# Mutating a nanobody against a hemerythrin-like protein

The target is a hemerythrin-like domain-containing protein from Rhizobium giardinii, possibly just one domain of it.

Target sequence: MHERKLTLCSTLEDIADSLPERVERLTCLTVASALLPLLHHAHHLEETIIFPAYDALPDATKAAGTTQRLRIEHVEDECFADELTEILFKIGREGEVANAEMFGFMLRGFFEGTRRHIAFESEHIAPIVRAAFAKAPHEI

Starting nanobody: QVQLQESGGGLVQAGGSLRLSCAVSGITVSTAIMYWYRQAPGKQRELVAIILRSGRRQYADSAKGRFTISRDNTKNTVYLQMDNLKPEDTAVYYCNAFSSSTEYWGQGTQVTVSS

Predicted structure:
Amino acid sequence: MHERKLTLCSTLEDIADSLPERVERLTCLTVASALLPLLHHAHHLEETIIFPAYDALPDATKAAGTTQRLRIEHVEDECFADELTEILFKIGREGEVANAEMFGFMLRGFFEGTRRHIAFESEHIAPIVRAAFAKAPHEI
Amino acid sequence: QVQLQESGGGLVQAGGSLRLSCAVSGITVSTAIMYWYRQAPGKQRELVAIILRSGRRQYADSAKGRFTISRDNTKNTVYLQMDNLKPEDTAVYYCNAFSSSTEYWGQGTQVTVSS
Repeated sequence: MHERKLTLCSTLEDIADSLPERVERLTCLTVASALLPLLHHAHHLEETIIFPAYDALPDATKAAGTTQRLRIEHVEDECFADELTEILFKIGREGEVANAEMFGFMLRGFFEGTRRHIAFESEHIAPIVRAAFAKAPHEI
Repeated sequence: QVQLQESGGGLVQAGGSLRLSCAVSGITVSTAIMYWYRQAPGKQRELVAIILRSGRRQYADSAKGRFTISRDNTKNTVYLQMDNLKPEDTAVYYCNAFSSSTEYWGQGTQVTVSS
């Protein structure tokens, strides 16, 4: 899931760099269709499997409140993605970029925030959960 | 019709604080993307802060840690709290809204930071 999200971030960055005159309408439609489903699926997997496994670990091996913060970020990112999707669909269907400066600012805020979120999970969540699964491989 | 009216600008010493207000009529601030631009003399306009419909906030690097965008839905007003002001923050500050694929502009308020 992280690789798919990072690929999507790269595509969003390309869109941001293409504004306003070089924007690819088909790319905007493709990303607009894929963004929320990918986030919902990835966040659901993390919140139902990964975060509970992290929360079940001994207190000495984890930081308090970490998964609660990550769940809040998931909600915020989904709301943000919904706002981006509306603008992406309009560009893809109509070809017009009503405010390229604002939209570029939004795109960069989203993909930079998503990259930081993934980096945090890869550095501080995934290794600990993987180690726990390795100790009990028949019980996942 | 939609109107955005900025206030709260003025002259302040470096290190001081100001709170800009943007009173909005004709649209509801919670249903719009609200943001602040600034333009210093002889420079290009730059986007400083944005608050999304969800309430999520984003800041330009020059504003992070010093500026806070917020909104009060009951007063239909958006704010920019500016702390630890520097002479480089001297500019006209514009409130802006994006709603229903239309952007709306305020008239601007002058902020001057003396050293």

The site is mostly helical. The target's Phe80, Met102, Phe105 and Met106 form a hydrophobic patch, with the acidic Asp77, Glu83 and Glu86 along one side and Asn99 and Glu101 on another. Residues are numbered sequentially along each chain, with no antibody numbering scheme.

Every structure and binding outcome here is computed, and nothing has been measured. Each design is compared with the parent sequence, meaning the best one so far.

## Leu52Gln + Ser101Pro

With Leu52Gln + Ser101Pro, predicted affinity declines sharply from the parent sequence. The binder's Leu52, in CDR2, rests against the target's Phe80, Glu83 and Met106, while Ser101 in CDR3 touches the target's Lys90. The mutant has no reliable modelled placement. A polar amide in a greasy spot could be responsible, as could proline constraining the loop.

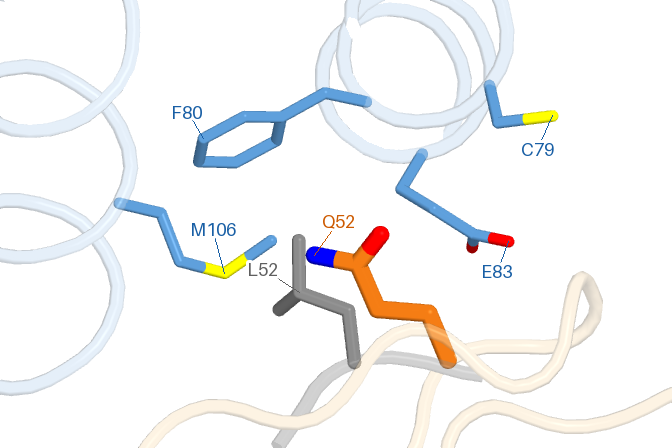
Leu52Gln beside the target's Cys79, Phe80, Glu83 and Met106, with the old side chain gray, the new one orange and target residues blue. In every panel, a dashed line is a polar contact in that particular model; some don't hold up in repeat predictions, and the text doesn't count them.

## Ile33Pro

Placed in the parent sequence, Ile33Pro shifts predicted binding very unfavorably. Ile33 in CDR1 leans on the target's Met106, and with proline the binder's position becomes uncertain. Proline has less reach and no backbone NH, so it may both lose the contact and distort the chain.

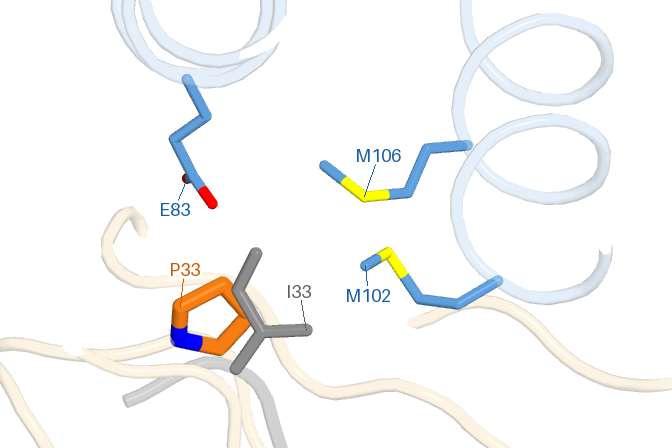
Ile33Pro with the target's Glu83, Met102 and Met106.

## Arg56Met + Gln58Val

For Arg56Met + Gln58Val, the computed verdict is strongly unfavorable. In the parent's CDR2, Arg56 forms a salt bridge with the target's Asp77, Gln58 hydrogen bonds to the backbone of Phe105, and both touch Phe80. Neither replacement side chain can make those polar interactions, and no dependable complex emerges. The pair doesn't reveal which mutation matters more.

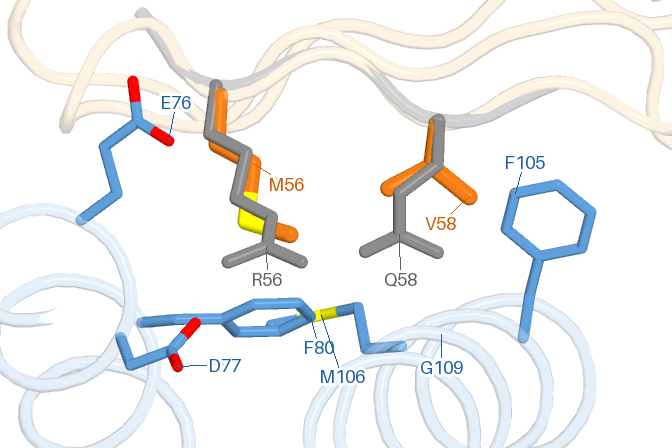
Arg56Met + Gln58Val laid onto the earlier design's pose, near the target's Asp77, Phe80 and Phe105.

## Arg53Tyr

The Arg53Tyr variant is predicted to be a far weaker binder than its parent. Arg53 in CDR2 makes salt bridges to the target's Glu83 and Glu86, whereas the tyrosine version finds no convincing fit. This acidic edge probably favors a positive charge over a bulky neutral ring.

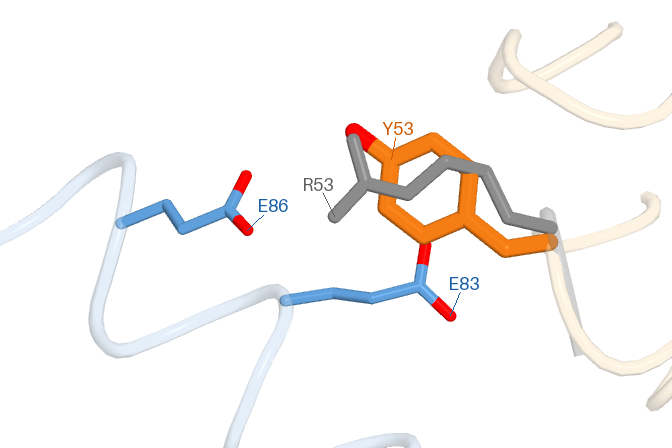
Arg53Tyr laid onto the earlier design's pose, beside the target's Glu83 and Glu86.

## Ser101Thr

Modelled engagement of the target is essentially unchanged by Ser101Thr. Threonine touches the target's Lys90 just as serine does, and its extra methyl group seems to add little. The parent stays.

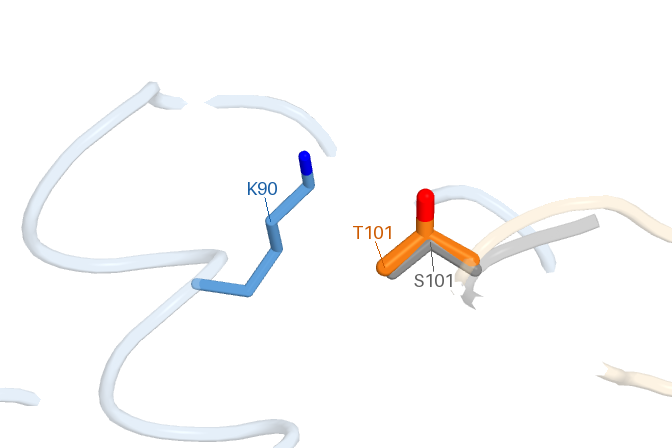
Ser101Thr next to the target's Lys90.

## Arg53Lys + Gln58Leu

When Arg53Lys + Gln58Leu modifies the binder, predicted affinity rises. Lys53 keeps the salt bridge to the target's Glu86 and the backbone hydrogen bond to Glu83, though the Glu83 salt bridge goes. Leu58 gives up glutamine's hydrogen bond but lies against Phe80, Phe105 and now Met106, a natural setting for a hydrophobic side chain.

Elsewhere, the binder's Ser54 gains a backbone hydrogen bond to Glu83 and its Ala60 meets Phe105, while Tyr37, Ile50 and Glu103 lose some packing. The credit belongs to the pair, and both mutations enter the parent sequence.

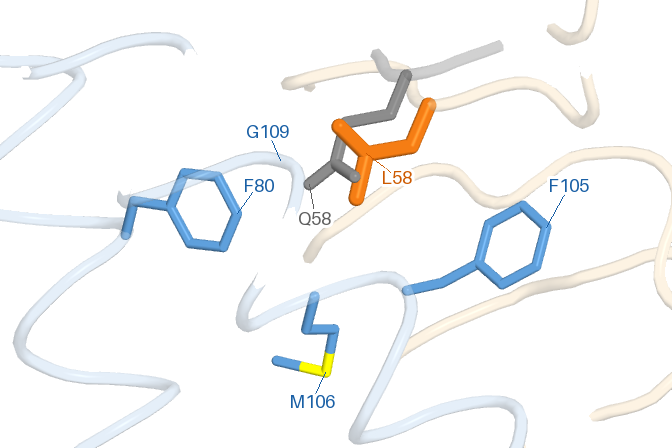
Gln58Leu among the target's Phe80, Phe105, Met106 and Gly109.

## Leu52His

Leu52His brings a steep decline in predicted affinity. Leucine's contacts with the target's Phe80, Glu83 and Met106 give way to an unresolved binding arrangement. Here position 52 changes alone, suggesting that a polar ring is a poor substitute for an aliphatic side chain on this patch.

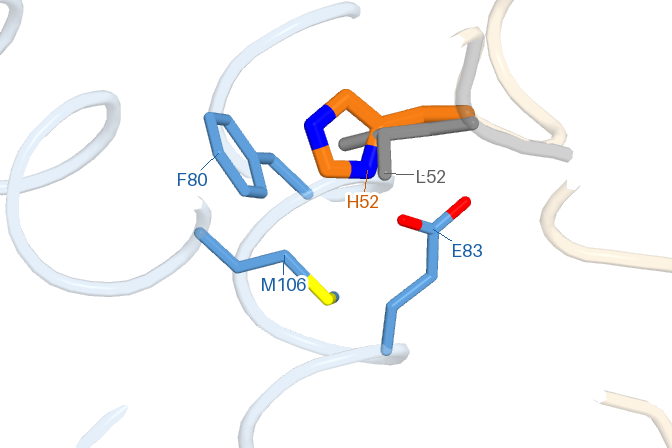
Leu52His with the target's Phe80, Glu83 and Met106.

## Tyr35Asp

Introducing Tyr35Asp into the parent shifts predicted binding favorably. In the starting model, Tyr35 of CDR1 hydrogen bonds to the target's Asn99 and touches Met102. Aspartate keeps only the Met102 contact, and the binder's Glu103 regains its packing against Asn99. Removing the ring may let the surfaces settle together, although the contacts don't clearly explain the gain. Asp35 is carried forward.

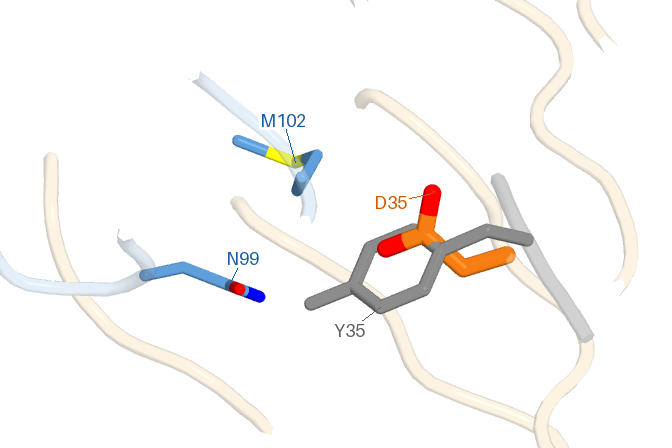
Tyr35Asp near the target's Asn99 and Met102.

## Ile50Asp

The computed verdict on Ile50Asp is heavily unfavorable. Ile50 in CDR2 sits against the target's Met102 and Phe105, and the mutant cannot be placed with confidence. Burying a carboxylate there would likely cost it water without offering a charged partner.

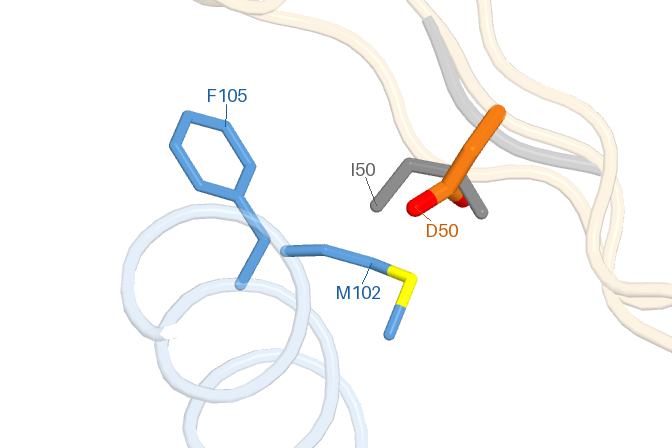
Ile50Asp laid onto the earlier design's pose, beside the target's Met102 and Phe105.

## Asp35Lys + Leu52Gln

Built from the current parent, Asp35Lys + Leu52Gln is expected to bind much more weakly. Asp35 touches the target's Met102 and Leu52 covers Phe80 and Met106, but the double mutant has no trustworthy docking. Every polar replacement of Leu52 has accompanied a large drop, so the charge reversal at 35 need not be the cause.

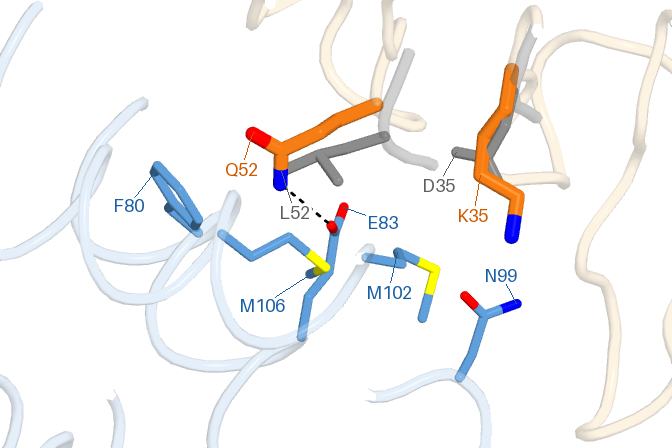
Asp35Lys + Leu52Gln with the target's Phe80, Glu83, Asn99, Met102 and Met106.

## Ser54Ala

Predicted engagement strengthens with Ser54Ala. Ser54 in CDR2 hydrogen bonds to the target's Glu83 through both side chain and backbone. Alanine keeps the backbone bond and nestles against Cys79. That small nonpolar contact may be worth more than a hydroxyl bond that competes with water. Ala54 joins the parent sequence.

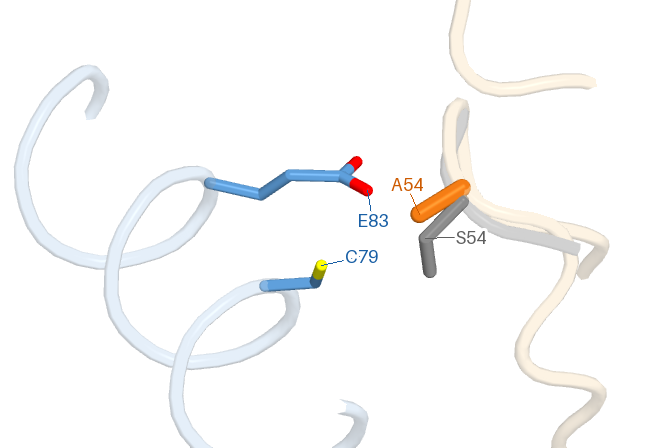
Ser54Ala beside the target's Cys79 and Glu83.

## Leu58Ile

With Leu58Ile in the binder, predicted affinity holds about steady. In the current parent, Leu58 contacts the target's Phe80 and Met106. Isoleucine also reaches Phe105, but the binder's Ile50 loses touch with that ring, so the changes may cancel. Leucine stays.

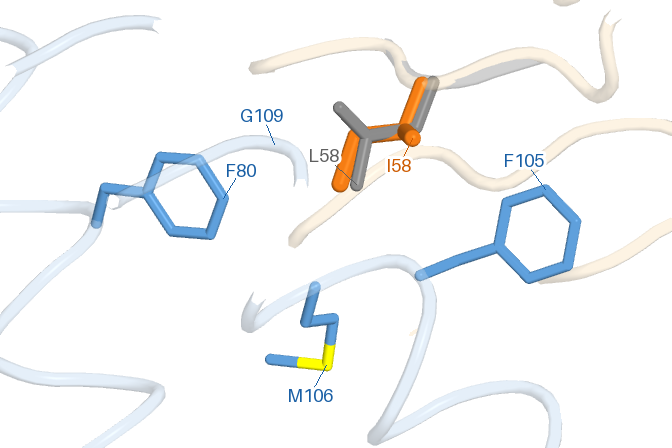
Leu58Ile among the target's Phe80, Phe105, Met106 and Gly109.

## Asn96His

Asn96His shows no real departure from the parent's predicted affinity. Asn96 in CDR3 only grazes the target's Asn99, while histidine hydrogen bonds to it. However, the binder's Asp35 and Ile50 lose contact with Met102, and its Phe98 with Asn99. The new bond appears to be offset by poorer packing, and the mutation is not kept.

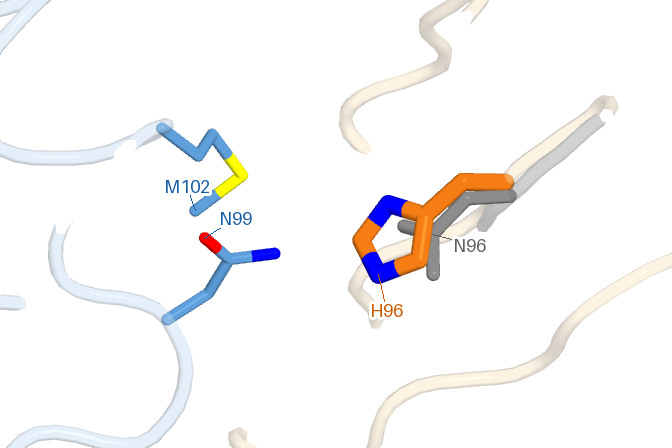
Asn96His near the target's Asn99 and Met102.

## Asp35Glu

Putting Asp35Glu into the parent leaves predicted binding about where it was. The longer acid still touches the target's Met102, while the binder's Phe98 slips off Ile87. Either acidic side chain seems to fit, and aspartate remains.

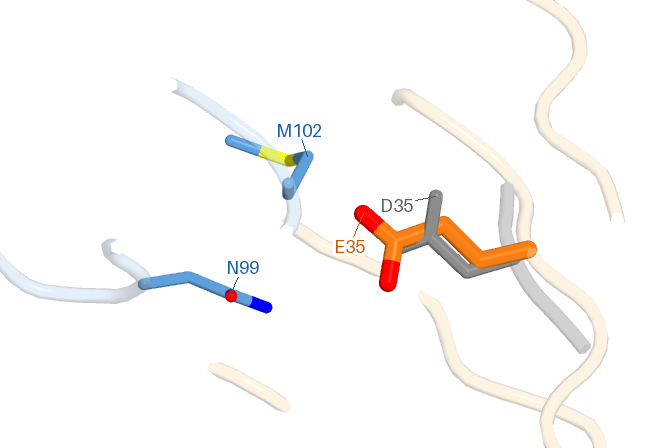
Asp35Glu with the target's Asn99 and Met102.

## Phe98Arg

For Phe98Arg, the computed verdict is unfavorable. Phe98 in CDR3 spreads across the target's Ile87, Ala98, Asn99 and Met102. Arginine retains only Met102, and the binder's Glu103 loses its packing against Asn99. A long, charged side chain may give up those contacts without finding anything in return.

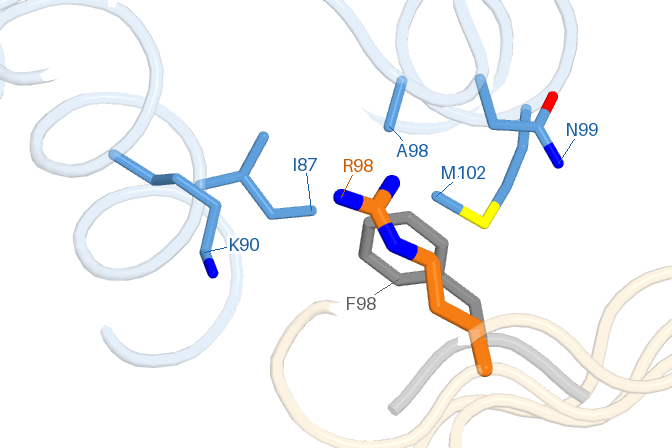
Phe98Arg with the target's Ile87, Lys90, Ala98, Asn99 and Met102.

## Phe98Asn

The Phe98Asn variant is predicted to bind about as well as its parent. Asparagine also loses the target's Ile87 and Ala98, but it keeps Met102 and hydrogen bonds to Asn99. That bond may supply the compensation arginine lacks, so an aromatic ring seems optional here. Phe98 stays.

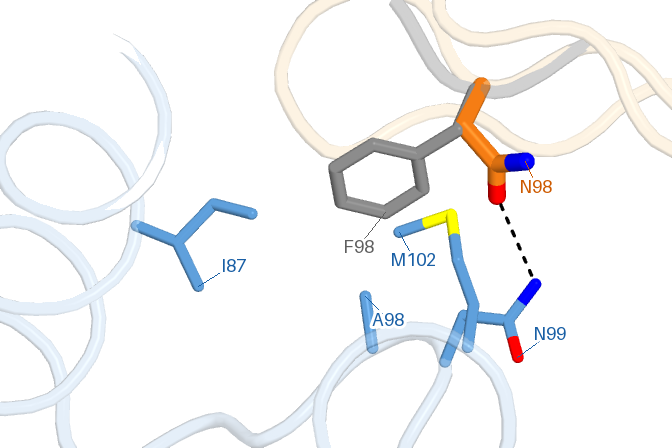
Phe98Asn with the target's Ile87, Ala98, Asn99 and Met102.

## The resulting nanobody

The best design is Tyr35Asp + Arg53Lys + Ser54Ala + Gln58Leu. It is predicted to bind far better than the starting nanobody, with a confidently modelled interface.

Final sequence: QVQLQESGGGLVQAGGSLRLSCAVSGITVSTAIMDWYRQAPGKQRELVAIILKAGRRLYADSAKGRFTISRDNTKNTVYLQMDNLKPEDTAVYYCNAFSSSTEYWGQGTQVTVSS

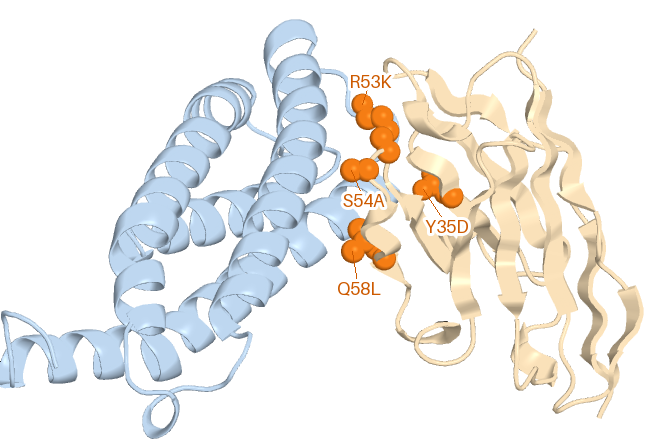
The whole final complex, with the target pale blue, the binder pale orange and side chains that differ from the start as orange spheres.

## What this target wants

The predictions favor a hydrophobic center built largely from CDR2. The binder's Ile33, Ile50 and Leu52, with leucine or isoleucine at 58, cover the target's Phe80, Met102, Phe105 and Met106. Framework residues Leu47 and Ala60 extend that cover over Phe105.

At the acidic edge, they favor a positive side chain at binder position 53, facing Glu86, and alanine at 54 against Cys79, with both backbones bonding to Glu83. Arg56 pairs with the target's Asp77 and looks worth keeping, though it was never changed alone.

Near the target's Asn99 and Met102, the models are more flexible. Binder position 35 takes aspartate or glutamate, and 98 takes phenylalanine or asparagine. The predictions argue against polar or charged residues at 50 and 52, proline at 33, tyrosine at 53 and arginine at 98, and they show no benefit from the hydrogen bond at 96, which comes at the expense of packing.